The target is a bacterial DUF4829 domain-containing protein.

Target sequence: MKHIIRLAAVIFTVTVLYAQNTLITEKSFIVVRNGKEVTATYGGKTLSGNSWKDRKDPSAVLAAFFVSYFKQTDDWHDLIVNNTFYEILIDEMNEAYKQFYGIADTISITISPEKFMLKGDATAFYTIKIAYSYEGKTDEGEDEVTMEKDKKSGEWLVAELPL

Starting minibinder, 84 residues: MSLAERRARFSLRVLRRLEGEAEELAEGASRRGRREFRDLIDLIRRLIDRIERGDDPEELFEEFSIFQVFRLFKEAYRIDEADR

Every structure and outcome described here comes from prediction, and none has been measured.

The first step, Glu62→Arg in the binder's third helix, scores about level with the starting design. The replacement reverses a charge, but neither version is placed on the target with any confidence, so there are no contacts to interpret. The starting design remains the current lead.

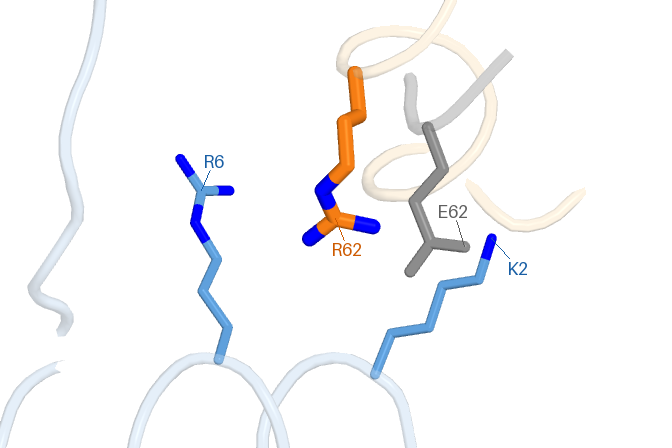
Glu62→Arg, with the old side chain in gray, the new one in orange, and target Lys2 and Arg6 in blue. Only one of the repeated predictions is pictured each time, with dashes for its possible hydrogen bonds; the text counts only contacts that most of the models share.

Tyr77→Ser, in helix 4, also leaves the score essentially unchanged and is not kept. With or without the aromatic ring, the binder has no reliable position on the target, so the tie says little about what this residue could do in a formed interface.

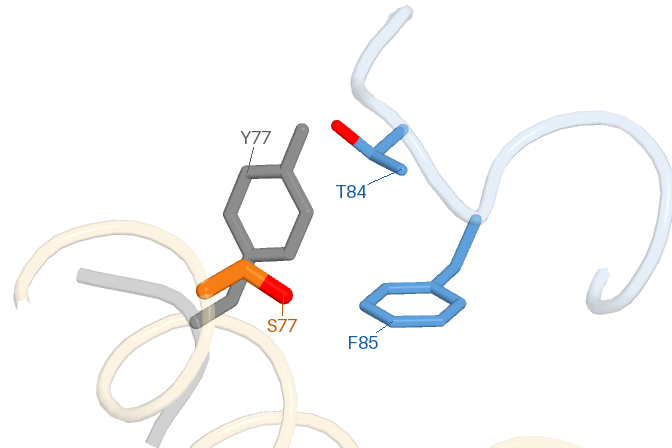
Tyr77→Ser, shown with target Thr84 and Phe85.

Phe73→Trp, in the same helix, scores below the current lead and is dropped. Tryptophan is a bulkier aromatic with a polar ring nitrogen, but the docking is uncertain before and after, and no contact accounts for the decline.

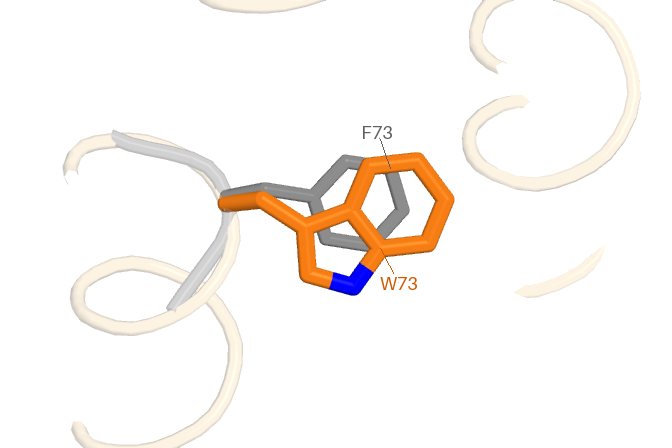
Phe73→Trp, with the old binder laid onto the new pose and no target residue near enough to draw.

Arg17→Leu, in helix 1, is inferior by the score. It exchanges a long, positive side chain for a shorter hydrophobic one. The binder still lacks a trustworthy placement, which leaves the cause open, and Arg17 stays.

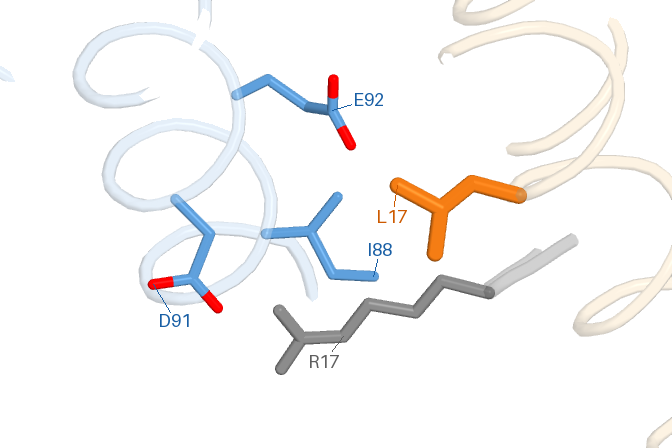
Arg17→Leu, shown with target Ile88, Asp91 and Glu92.

Phe67→Lys, in helix 4, scores far above the starting design and becomes the current lead. The binder now docks in a defined way, with Lys67 forming a salt bridge to target Asp143 and a hydrogen bond to the backbone of target Glu144. A phenyl ring can offer neither interaction, whereas lysine carries a charged hydrogen-bond donor on a flexible arm. Matching this acidic stretch of target strand probably fixes helix 4 in place and lets the rest of the interface form.

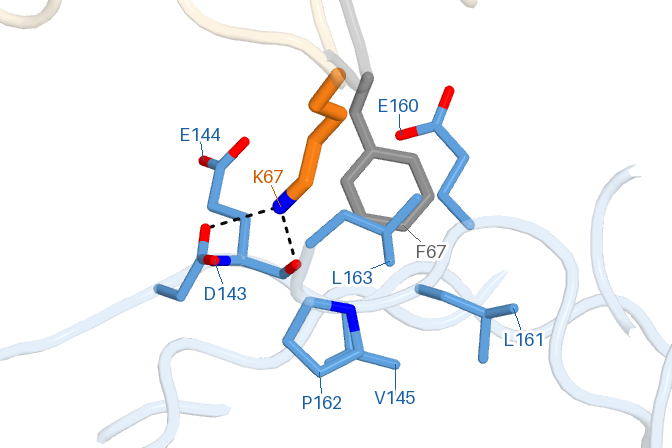
Phe67→Lys, shown with target Asp143, Glu144, Val145 and the stretch from Glu160 to Leu163.

With Tyr77→Arg, predicted affinity is lower than for the current lead, and the replacement is discarded. Binder Tyr77 hydrogen-bonds to target Thr84 and rests against both Thr84 and Phe85. Arginine retains only the packing on Thr84, and binder Lys74 also loses its hydrogen bond to the backbone of target Ala159. Now that the binder is docked, an aromatic ring appears to suit target Phe85 better than a flexible, charged chain does.

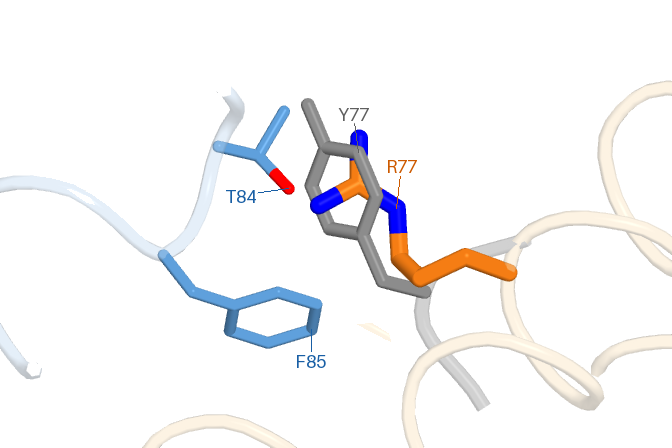
Tyr77→Arg, shown with target Thr84 and Phe85.

Lys74→Trp, in helix 4, makes no appreciable difference to the score, so Lys74 is retained. The lysine lies against target Phe85 and donates a hydrogen bond to the backbone of target Ala159, while tryptophan keeps just the Phe85 contact. Either that hydrogen bond contributes little or the larger ring makes up for it.

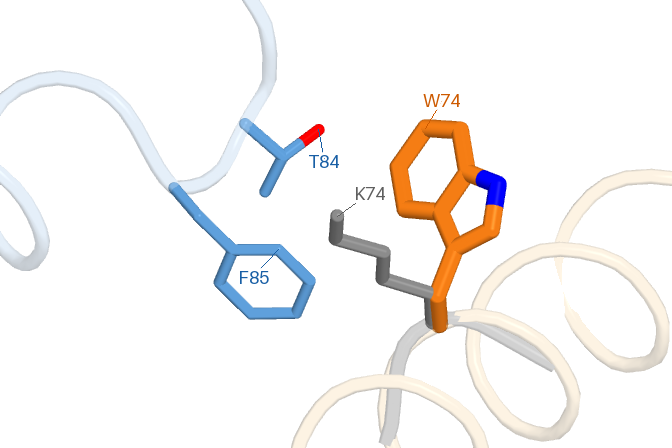
Lys74→Trp beside target Thr84 and Phe85, with the old binder laid onto the new pose.

Arg71→His, also in helix 4, scores below the current lead and is set aside. Binder Arg71 forms salt bridges with target Glu144 and Glu160. Histidine still touches Glu160 and hydrogen-bonds to it, but it is shorter and mostly uncharged at neutral pH, and the salt bridges disappear. Elsewhere, binder Arg13 gains a contact with target Glu92, and binder Lys74 gives up its bond to the target Ala159 backbone. The likeliest reading is that this acidic patch favors a positive charge with a long reach.

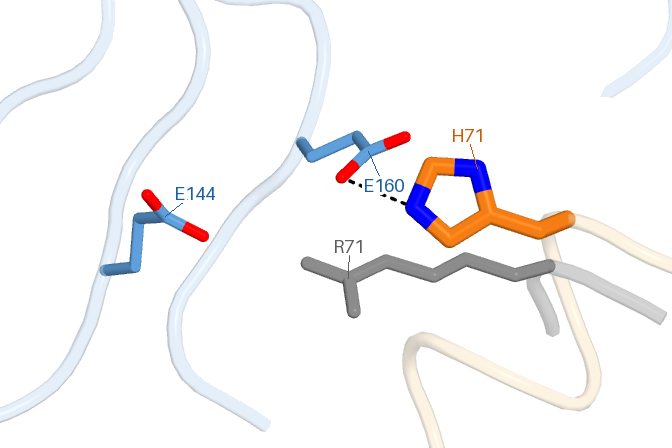
Arg71→His, shown with target Glu144 and Glu160.

Arg6→Gly + Phe70→Ile is far inferior by the score, and neither replacement is kept. In the current lead, Arg6 of helix 1 lies along target Phe100 and Ile103 and hydrogen-bonds to target Tyr134, while Phe70 of helix 4 sits against the hydrophobic cluster of target Phe85, Ile88 and Leu89. The variant no longer docks convincingly. Glycine removes a side chain and tends to loosen a helix, and isoleucine covers less surface than a phenyl ring. Either could be responsible, and this step cannot separate them.

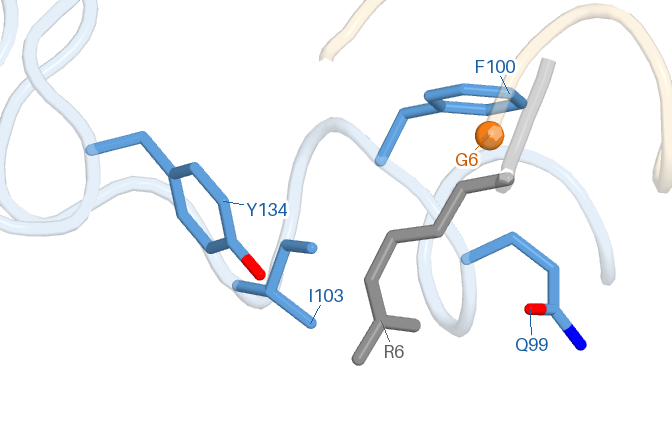
Arg6→Gly near target Gln99, Phe100, Ile103 and Tyr134, with the variant laid onto the earlier design's pose.

Arg7→Phe, in helix 1, gives higher predicted affinity and joins Lys67 in the current lead. Both the old and the new side chain contact target Phe100, so the gain does not come with a new partner. More likely the contact improves in kind, since phenylalanine presents a broad nonpolar face to the target's ring without bringing a charge into hydrophobic surroundings.

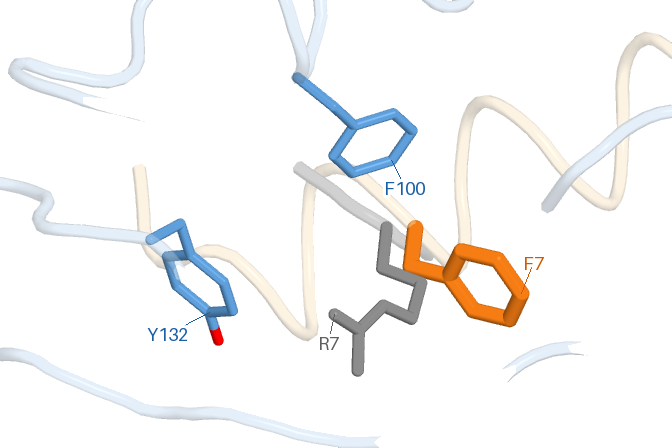
Arg7→Phe, shown with target Phe100 and Tyr132.

Gln68→Asp, in helix 4, scores about the same as the current lead and is not carried forward. Although it adjoins binder Lys67, position 68 makes no lasting contact with the target as either residue, which fits the lack of effect.

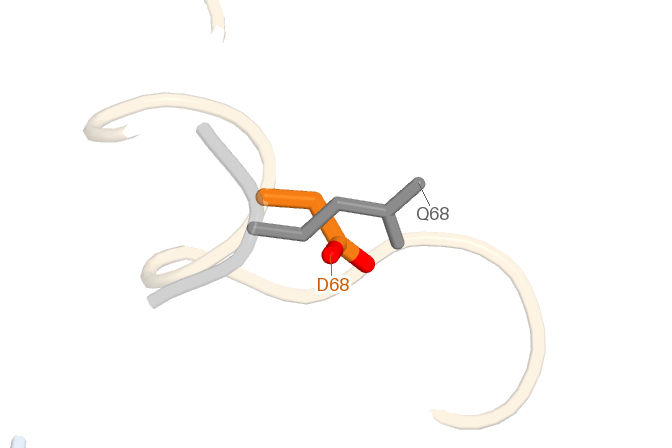
Gln68→Asp, with no target residue close enough to be drawn.

Phe10→Tyr + Ile66→Val is superior by the score, and both replacements enter the current lead. In helix 1, binder Phe10 contacts target Glu92, Glu95, Ala96, Phe100 and Leu163. Tyrosine preserves most of this packing, trades Phe100 for Gln99, and adds a hydrogen bond to Glu92. A ring tipped with a hydroxyl is a natural match for a site that mixes nonpolar and acidic groups. In helix 4, binder Ile66 has no consistent target partner, and valine only grazes Glu92.

Nearby contacts shift as well. The backbone of binder Met1 gains a hydrogen bond to target Tyr134, binder Arg6 and Arg9 come to rest on target Gln99, and binder Arg13 and Arg17 lose their salt bridges to target Glu92. The tyrosine offers the more visible explanation, but neither replacement is tested alone, so the gain belongs to the pair.

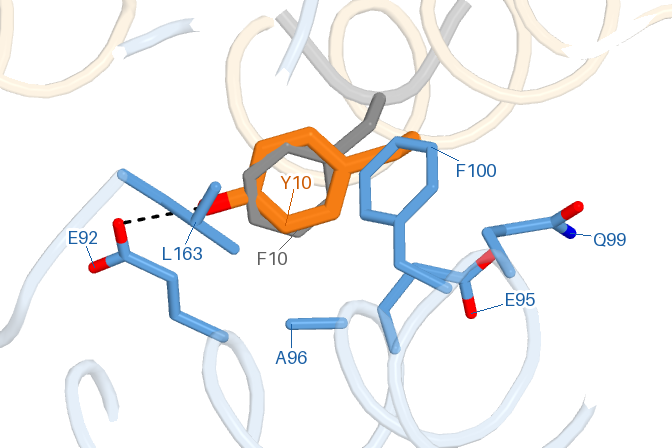
Phe10→Tyr, shown with target Glu92, Glu95, Ala96, Gln99, Phe100 and Leu163.

Gln68→Asp, now made on this updated lead, scores below it, and Gln68 stays. Once more, neither residue holds a contact with the target, but binder Arg71 stops packing against target Glu160. An aspartate about one helical turn away might draw the arginine aside. Because the same replacement is neutral in the earlier design, any such effect seems to depend on the surrounding sequence.

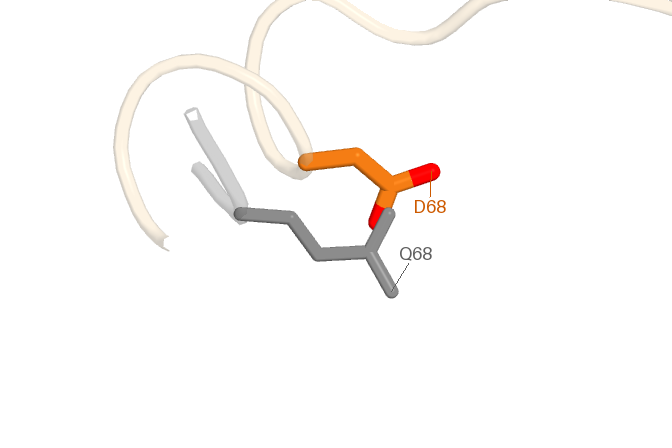
Gln68→Asp in the binder, with no target residue within drawing distance.

For Tyr77→Glu, predicted affinity is far lower, and the current lead is unchanged. Binder Tyr77 leans on target Thr84 and Phe85, and with glutamate there the binder has no dependable placement at all. The replacement removes the ring and brings a negative charge toward a target surface already rich in acidic residues. Together with the arginine result, this suggests that the docked binder needs aromatic packing here and tolerates charge of either sign poorly.

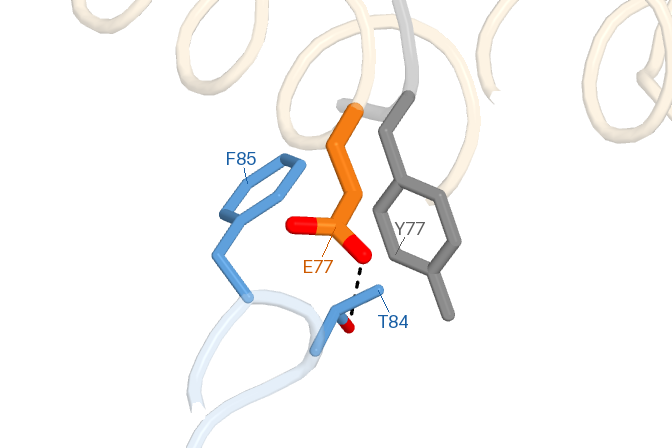
Tyr77→Glu, shown with target Thr84 and Phe85.

Arg6→Asn + Lys67→Asn scores far below the current lead and is rejected. Beforehand, binder Arg6 hydrogen-bonds to target Gln99 and lies against Gln99 and Ile103, while binder Lys67 holds target Asp143 and the Glu144 backbone. With short, neutral asparagines in their place, the docking becomes uncertain. Losing Lys67 is a plausible cause, given its effect on arrival, but Arg6 is never changed alone and its share remains unknown.

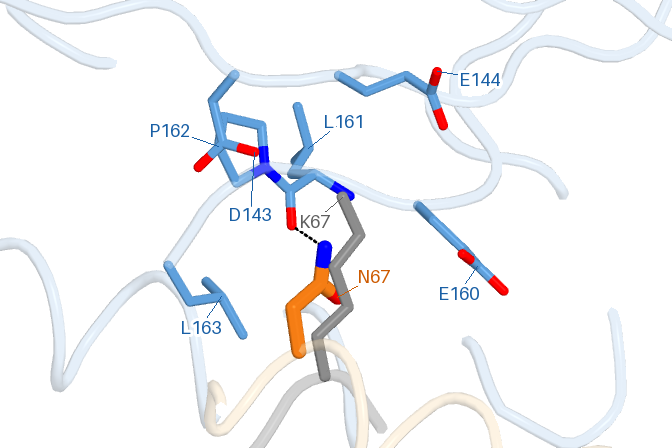
Lys67→Asn, shown with target Asp143, Glu144 and the stretch from Glu160 to Leu163.

Phe7→Val is inferior by the score, so Phe7 remains. In the current lead, this ring reaches both Ile5 and Phe100 of the target. Valine touches only Phe100, and a new contact between binder Leu3 and target Phe100 does not make up the difference. As phenylalanine outscores both arginine and valine, the position appears to reward a side chain that is large as well as nonpolar.

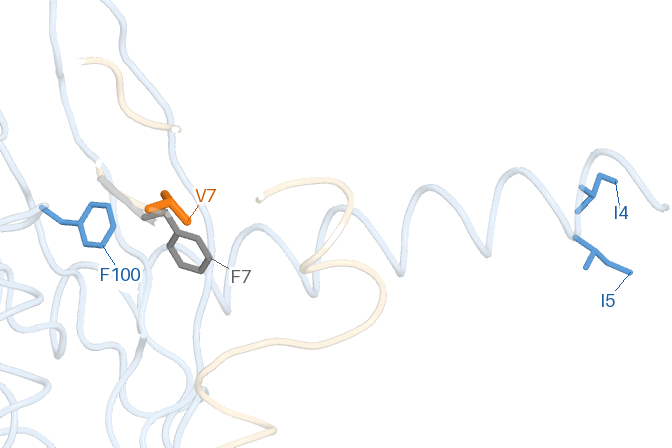
Phe7→Val, shown with target Ile4, Ile5 and Phe100.

The best design overall carries Arg7→Phe + Phe10→Tyr + Ile66→Val + Phe67→Lys. It scores far above the starting design, and its interface is predicted with confidence.

Final sequence: MSLAERFARYSLRVLRRLEGEAEELAEGASRRGRREFRDLIDLIRRLIDRIERGDDPEELFEEFSVKQVFRLFKEAYRIDEADR

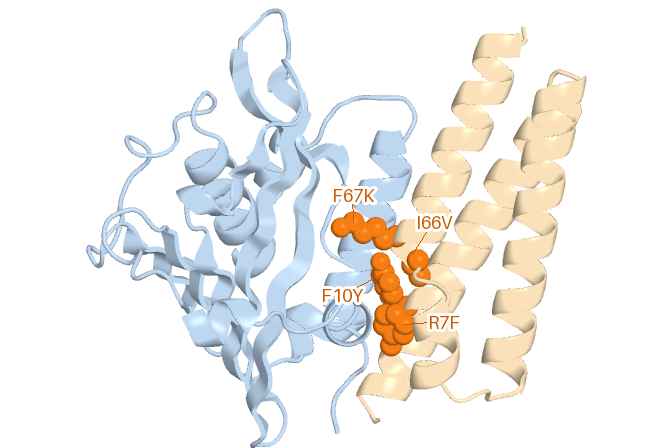
The whole final complex, with the target in pale blue, the binder in pale orange, and side chains that differ from the start as orange spheres.

The predictions favor a binder that meets this target with helices 1 and 4. On helix 4, long, positive side chains suit the target's acidic strands: Lys67 pairs with Asp143, and Arg71 with Glu144 and Glu160. Binder Lys74 also reaches Glu160 in the final design, although tryptophan scores as well there in an earlier one. The binder's aromatic Phe70, Phe73 and Tyr77 cover the target patch formed by Thr84, Phe85, Ile88 and Leu89, with the clearest evidence for a ring at position 77.

On helix 1, the predictions favor a large aromatic at position 7, facing target Ile5 and Phe100, and support Tyr10, introduced together with Val66, as a partner for target Glu92. Binder arginines line this contact, with Arg6 and Arg9 on target Gln99, Arg13 paired with target Glu95, and Arg17 with target Asp91. The predictions disfavor phenylalanine at binder position 67, histidine at 71, charged residues at 77, a small side chain at 7 and, less consistently, aspartate at 68. Shortening Arg6 together with either Lys67 or Phe70 costs the binder its predicted docking altogether.